The target is glutamate–cysteine ligase from Eubacteriales, possibly a single domain of it. The binder is a nanobody that sits against a target helix, the N-terminal stretch and the C-terminal strand. Structures and binding outcomes are computational estimates, and none has been measured.

Target sequence: MIEYENYGKLESLAELENAIEMGLDIEFLLYDTRYNISWRDNKPFICECPEGVAKFFDTSELLLQRYEVGDNPLKSLWGDMKILSM

Starting nanobody: QVQLVESGGALVQPGGSLRLSCAASGFTVINYYMRWYRQAPGKEREWVAGMAKYNGRTSYEDSVKGRFTISRDDARNTVYLQMNSLKPEDTAVYYCNVLYAGSYWGQGTQVTVSS

This is the structural model for those sequences.
Amino acid sequence: MIEYENYGKLESLAELENAIEMGLDIEFLLYDTRYNISWRDNKPFICECPEGVAKFFDTSELLLQRYEVGDNPLKSLWGDMKILSM
Amino acid sequence: QVQLVESGGALVQPGGSLRLSCAASGFTVINYYMRWYRQAPGKEREWVAGMAKYNGRTSYEDSVKGRFTISRDDARNTVYLQMNSLKPEDTAVYYCNVLYAGSYWGQGTQVTVSS
Repeated sequence: MIEYENYGKLESLAELENAIEMGLDIEFLLYDTRYNISWRDNKPFICECPEGVAKFFDTSELLLQRYEVGDNPLKSLWGDMKILSM
Repeated sequence: QVQLVESGGALVQPGGSLRLSCAASGFTVINYYMRWYRQAPGKEREWVAGMAKYNGRTSYEDSVKGRFTISRDDARNTVYLQMNSLKPEDTAVYYCNVLYAGSYWGQGTQVTVSS
């Protein structure tokens, strides 16, 4: 038997941080905006898709702490992320 | 059609070992991030382990690190979870999951760790 959903969900902040650290190419929706988290030149980045400019951070932890959506750091919003690809 | 079938769950004594299997069809597992989750009675489902596509890098939830190992057999299109040093706290239904044009789950396999 198969359960199907239009998007994936994360079950913890730890799952998110580990997914980034594994080097996954994560595409998600957050409040109807599409984002991509990935790596370039050994640095994690996040951008709004399709036309956003990539913002780079020294570590995945800093990305999660310092990238804000609205006035909230991404680390506090992990539960609202709708995962499209990873 | 996409299908995930977990197997290998059993009743086992504390300190024992089990190997769970997730046989996949309708997609090729090496091309996707494969995950194991578990759900204990009365608890929310929790992530256990993941394996990245292609390079096969792995990650684990802290409470299973060093005891559980995720692996895959590309020829059999199957993902495994080797569980060693099992504890009563590991009692749960174990599910595998893939994100492939949507999120797909298997039926789950029951693991019970009890004296």

Numbering is sequential along each chain. Residues belong to the binder unless marked as the target's, and the starting nanobody is the first lead.

## Variant 1

The edits are tyrosine 33 to phenylalanine and glycine 102 to arginine. Tyr33 in CDR1 packs against target Met22, Leu24 and Met86, while Gly102 in CDR3 grazes target residues 4–6. The pair is predicted to destabilize the complex strongly. No reliable pose emerges, and either the lost hydroxyl or the added bulk could be responsible.

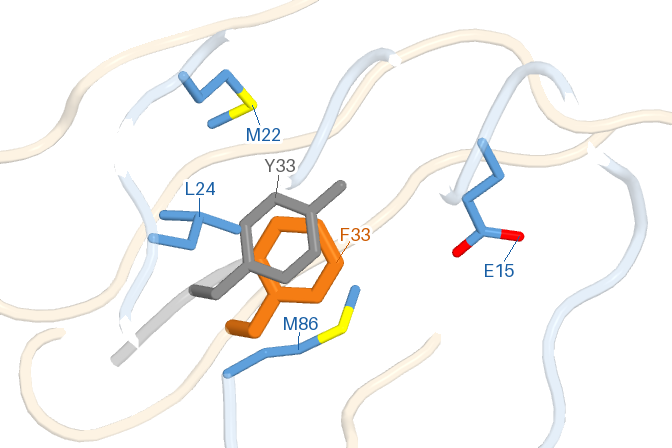
Tyrosine 33 to phenylalanine, with the old side chain gray, the new one orange, and target Glu15, Met22, Leu24 and Met86 blue. The close-ups each come from a single predicted structure, whose polar contacts are dashed; the text follows the consensus of the predictions, so the two can differ.

## Variant 2

Arginine 35 to leucine accompanies serine 59 to methionine. Arg35 in CDR1 forms a salt bridge with target Glu15, and Ser59 in CDR2 lies against target Asn18 and Met22. Severe destabilization is predicted, with no dependable pose. Leaving the acidic Glu15 without its positive partner is a plausible cause.

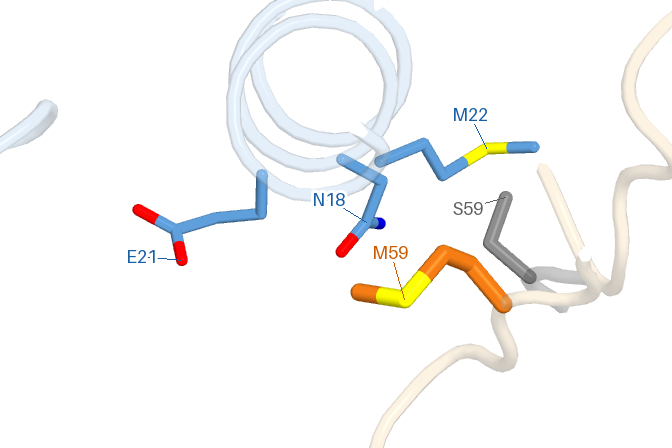
Serine 59 to methionine, near target Asn18, Glu21 and Met22.

## Variant 3

This variant changes tyrosine 33 to valine and serine 103 to isoleucine. Tyr33 covers the target's methionines, and Ser103 in CDR3 makes a backbone hydrogen bond with target Glu5. The complex is predicted to be greatly destabilized, its pose uncertain. Valine may be too short to replace the ring, though the edits cannot be separated.

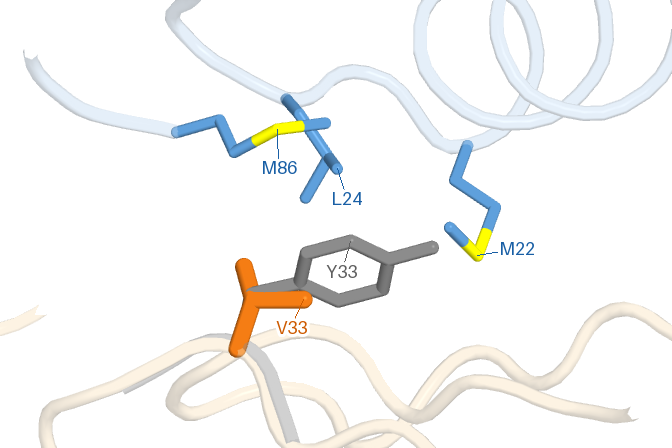
Tyrosine 33 to valine, laid onto the earlier pose beside target Met22, Leu24 and Met86.

## Variant 4

Serine 103 to phenylalanine and tyrosine 104 to leucine alter CDR3 residues that respectively bond to target Glu5 and pack on target Ile2 and Tyr4. They are predicted to destabilize the complex. Phe103 reaches target Gly8 and Lys9, and Trp47 gains target Ala14, but Leu104 has no steady contact. The new packing apparently cannot replace the old N-terminal contacts.

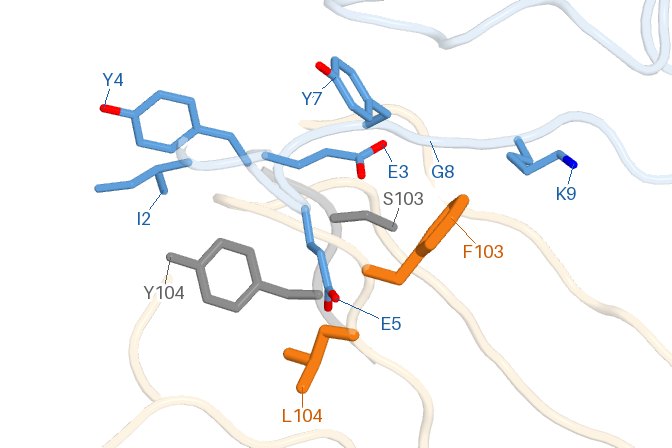
Serine 103 to phenylalanine and tyrosine 104 to leucine, along target residues 2–5 and 7–9.

## Variant 5

Arginine 57 to aspartate joins serine 103 to lysine. Arg57 in CDR2 hydrogen-bonds to the backbone of target Glu21 and Met22, and Ser103 pairs with target Glu5. The prediction is strong destabilization, without a credible pose. Aspartate cannot donate arginine's hydrogen bonds and may repel target Glu21.

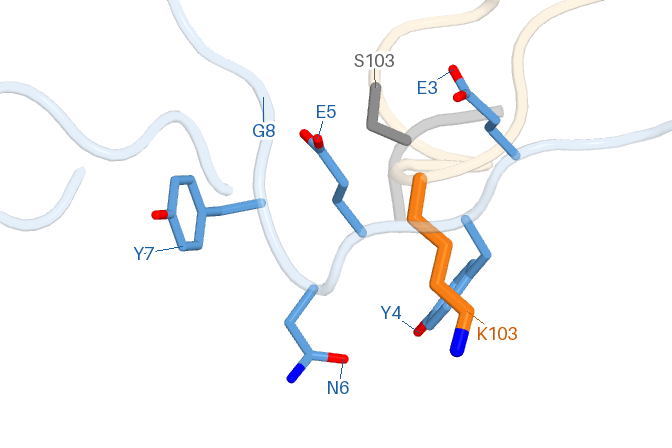
Serine 103 to lysine, laid onto the earlier pose beside target residues 3–8.

## Variant 6

Alanine 52 to proline alters a CDR2 residue that lightly touches target Met22 and Leu24. This edit alone is predicted to destabilize the complex severely, leaving the pose unresolved. The position may tolerate little change in shape, and proline also constrains the backbone.

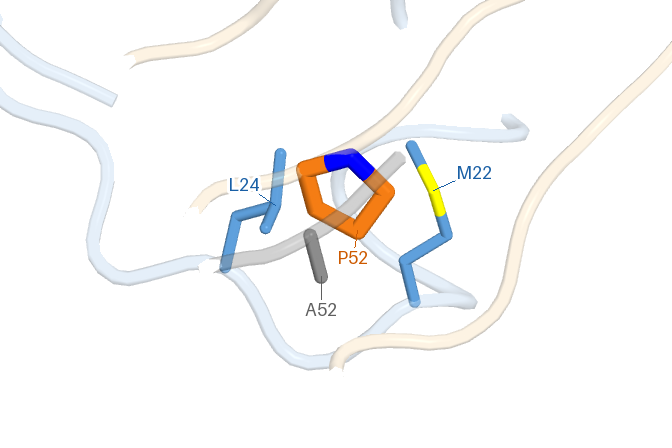
Alanine 52 to proline, near target Met22 and Leu24.

## Variant 7

The edits are serine 59 to arginine, against target Asn18 and Met22, and glycine 102 to serine, at the fringe of target residues 4–6. They are predicted to stabilize the complex, and this variant becomes the current lead. Arg59 hydrogen-bonds to target Asn18 and extends its packing to target Glu21, while Ser102 remains peripheral. Leu99 gains target Tyr7, and Arg57 loses its bond to target Met22. A long, positive side chain probably suits this acidic helix.

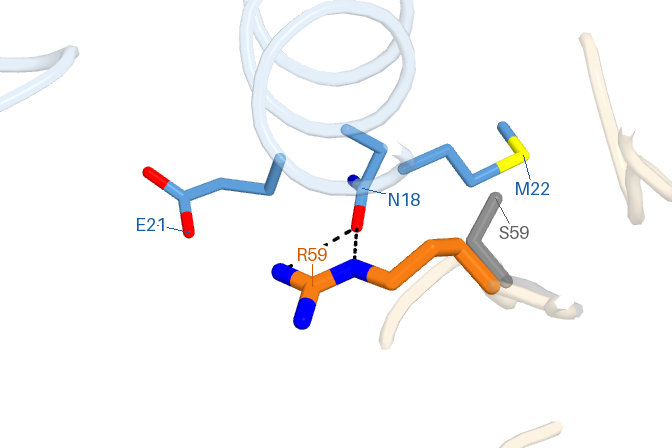
Serine 59 to arginine, beside target Asn18, Glu21 and Met22.

## Variant 8

Tyrosine 54 to glycine in CDR2 and tyrosine 100 to phenylalanine in CDR3 replace residues with no steady target contact. Relative to the current lead, the complex is predicted to be destabilized. Phe100 only brushes target Leu84, and Leu99 loses target Tyr7 and Leu84. The effect may be indirect, through loop shape.

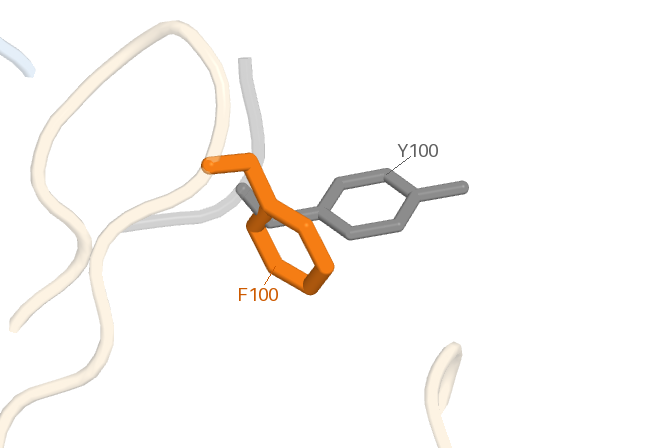
Tyrosine 100 to phenylalanine, with no target residue close enough to draw.

## Variant 9

Arginine 59 to threonine shortens the side chain spanning target Asn18, Glu21 and Met22. The edit is predicted to destabilize the complex. Thr59 keeps the hydrogen bond to target Asn18 but no longer reaches target Glu21. The pose shifts, adding some contacts but breaking the salt bridge between Arg45 and target Glu11. This single edit suggests that arginine's reach or charge matters.

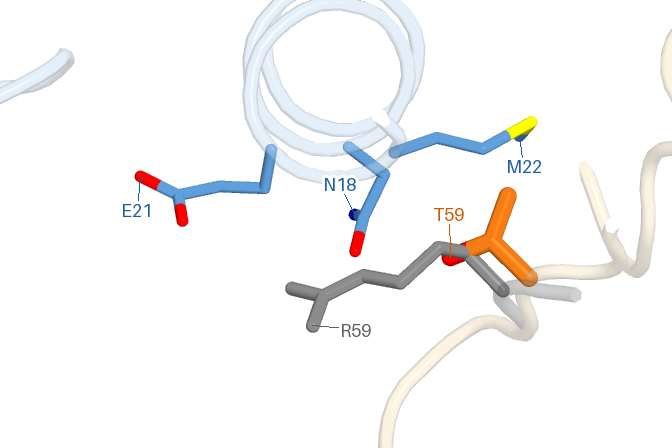
Arginine 59 to threonine, beside target Asn18, Glu21 and Met22.

## Variant 10

Arginine 57 to lysine accompanies serine 103 to leucine. In the current lead, Arg57 rests on target Met22 and Ser103 skims target Glu5 and Tyr7. Destabilization is predicted. Lys57 keeps that packing and bonds to the backbone of target Glu21, and Leu103 meets target Gly8. However, Leu99 loses target Tyr7 and Leu84, so bulk at 103 may displace CDR3.

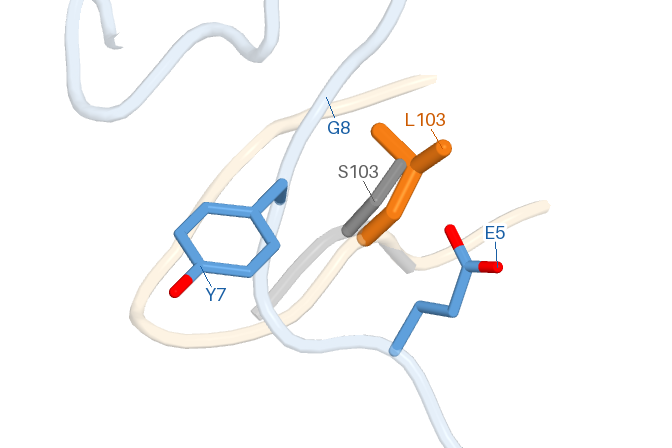
Serine 103 to leucine, near target Glu5, Tyr7 and Gly8.

## Variant 11

Tyrosine 100 to phenylalanine and tyrosine 104 to serine replace two rings that lack steady target contacts in the current lead. Together they are predicted to stabilize the complex, and both are carried forward. In a shifted pose, Phe100 packs on target Tyr4 and makes a backbone bond with target Glu5, while Ser104 meets target Ile2. Tyr33 gains a hydrogen bond to target Glu15, and Arg35 one to the backbone of target Lys9. Since Phe100 also appears in variant 8, its value seems to depend on the accompanying edit.

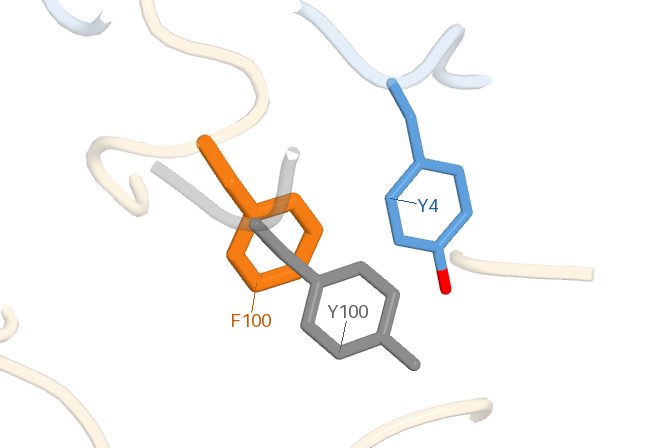
Tyrosine 100 to phenylalanine near target Tyr4, with the old binder laid onto the new pose.

## Variant 12

Alanine 52 to methionine and phenylalanine 100 to tryptophan enlarge residues beside target Met22 and Leu24 and against target Tyr4, respectively. A large destabilization is predicted, and no pose is well defined. Crowding at either position could explain it.

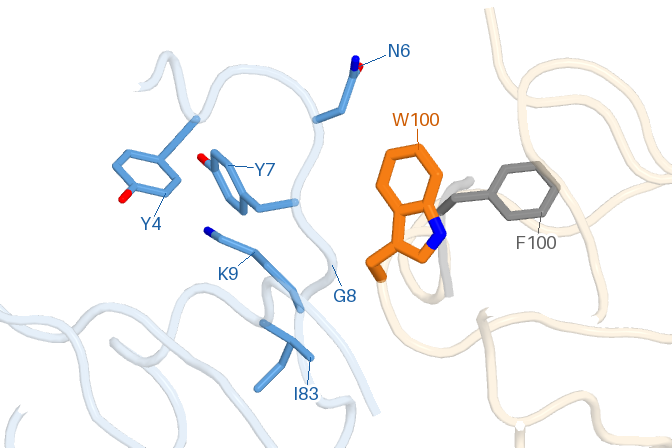
Phenylalanine 100 to tryptophan, near target Tyr4, residues 6–9 and Ile83.

## Variant 13

Glycine 50 to serine adds a small side chain where CDR2 just reaches target Met22. It is predicted to stabilize the complex and enters the current lead. Ser50 only lightly touches target Glu15 and Met22, and contacts of Gln1, Ala101 and Ser104 with the target's first two residues disappear. These changes do not explain the gain.

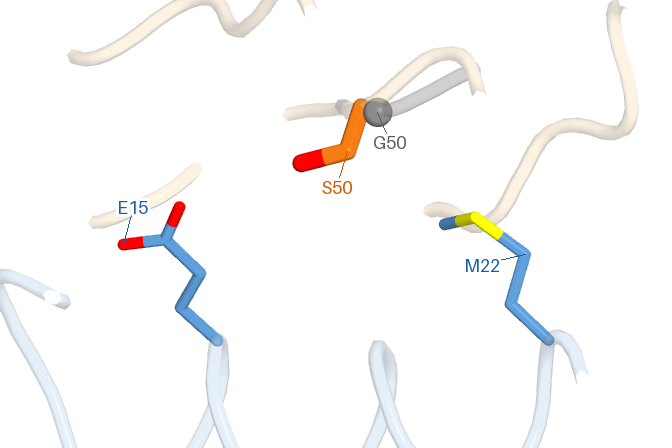
Glycine 50 to serine, near target Glu15 and Met22.

## Variant 14

The edits are leucine 99 to phenylalanine and phenylalanine 100 to asparagine. In the current lead, Leu99 packs on target Gly8, Lys9 and Met86, and Phe100 on target Tyr7, Gly8 and Leu84. The pair is predicted to destabilize the complex sharply, with no trustworthy pose. A ring may crowd position 99, while asparagine offers little nonpolar surface.

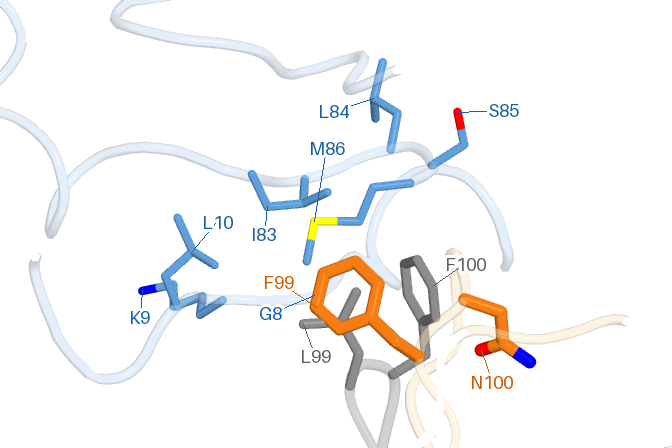
Leucine 99 to phenylalanine and phenylalanine 100 to asparagine, between target residues 8–10 and 83–86.

## Variant 15

Alanine 52 to serine adds a hydroxyl to a residue now packed against target Met22. Even this small edit is predicted to destabilize the complex greatly. Ser52 only grazes target Met22 and Leu24, Tyr33 and Arg35 lose packing on target Glu15, and Tyr37 loses its bond to the backbone of target Glu11. Taken with proline and methionine, this suggests a snug, nonpolar site sized for alanine.

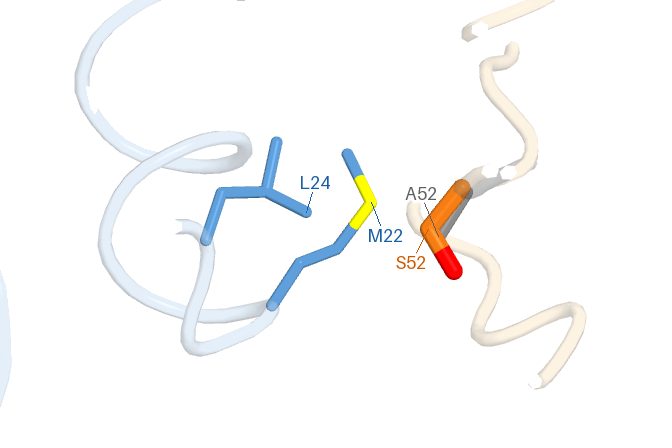
Alanine 52 to serine, near target Met22 and Leu24.

## Variant 16

Tyrosine 33 to serine comes with lysine 53 to leucine. Tyr33 hydrogen-bonds to target Glu15 and covers target Met22, Leu24 and Met86, which Lys53 in CDR2 only skims. The complex is predicted to be heavily destabilized and has no settled pose. Serine retains a hydroxyl but probably lacks the necessary reach and packing surface.

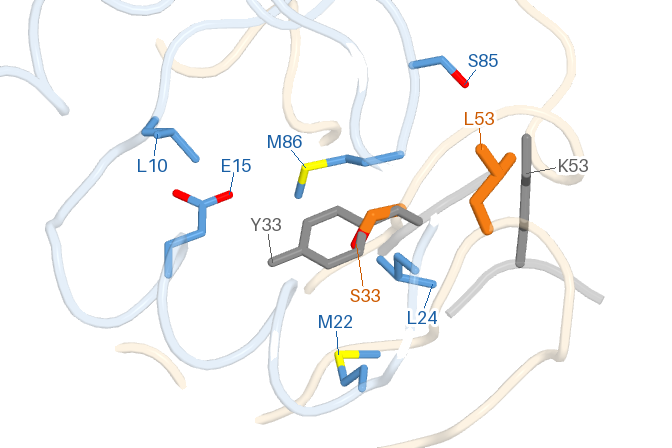
Tyrosine 33 to serine and lysine 53 to leucine, near target Glu15, Met22, Leu24 and Met86.

## Variant 17

Isoleucine 30 to serine alters a CDR1 residue without steady contacts, and phenylalanine 100 to arginine replaces the ring against target Tyr7, Gly8 and Leu84. Strong destabilization is predicted. Arg100 makes only glancing contact with target Tyr7 and Gly8, and Tyr33 and Arg35 lose packing on target Glu15, despite new contacts from Arg57 and Ala101. A charged side chain likely suits this mostly nonpolar patch poorly.

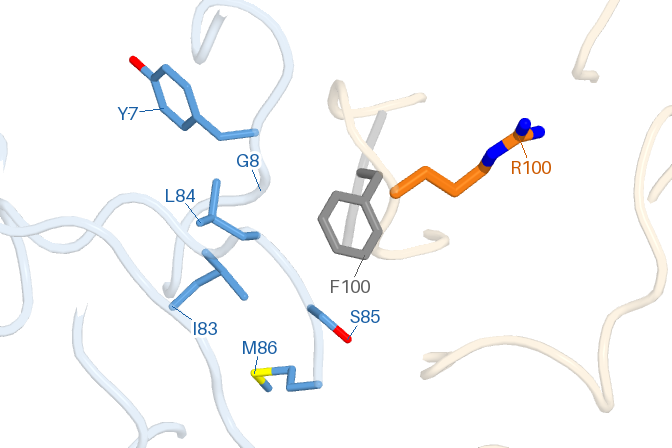
Phenylalanine 100 to arginine, near target Tyr7, Gly8 and residues 83–86.

## The final design

Variant 13 is the best design, carrying Ser50, Arg59, Phe100, Ser102 and Ser104. Its interface is confidently modelled, and it is predicted to form a much more stable complex than the starting nanobody.

Final sequence: QVQLVESGGALVQPGGSLRLSCAASGFTVINYYMRWYRQAPGKEREWVASMAKYNGRTRYEDSVKGRFTISRDDARNTVYLQMNSLKPEDTAVYYCNVLFASSSWGQGTQVTVSS

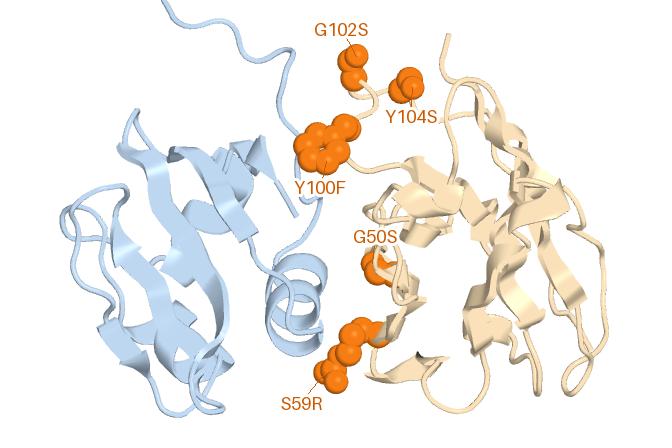
The final complex, with the target pale blue, the binder pale orange and the changed side chains as orange spheres.

## What the target asks of a binder

The predictions favor polar partners along the target helix. Tyr33, Arg35 and framework Tyr37 converge on target Glu15, with Trp47 packed alongside. Arg59 spans target Asn18 to Met22, and Arg57 bonds to the backbone of target Met22.

They also favor closely fitted nonpolar packing: the Tyr33 ring over target Met22, Leu24 and Met86, alanine at 52, and Leu99 and Phe100 between the target's N-terminal loop and C-terminal residues. Small serines suit positions 50 and 102–104.

Single edits argue against proline or serine at 52 and threonine at 59. Paired edits, which give less certain evidence, argue against replacing Tyr33, removing the positive charge at 35 or 57, enlarging 103, or making 100 polar or larger.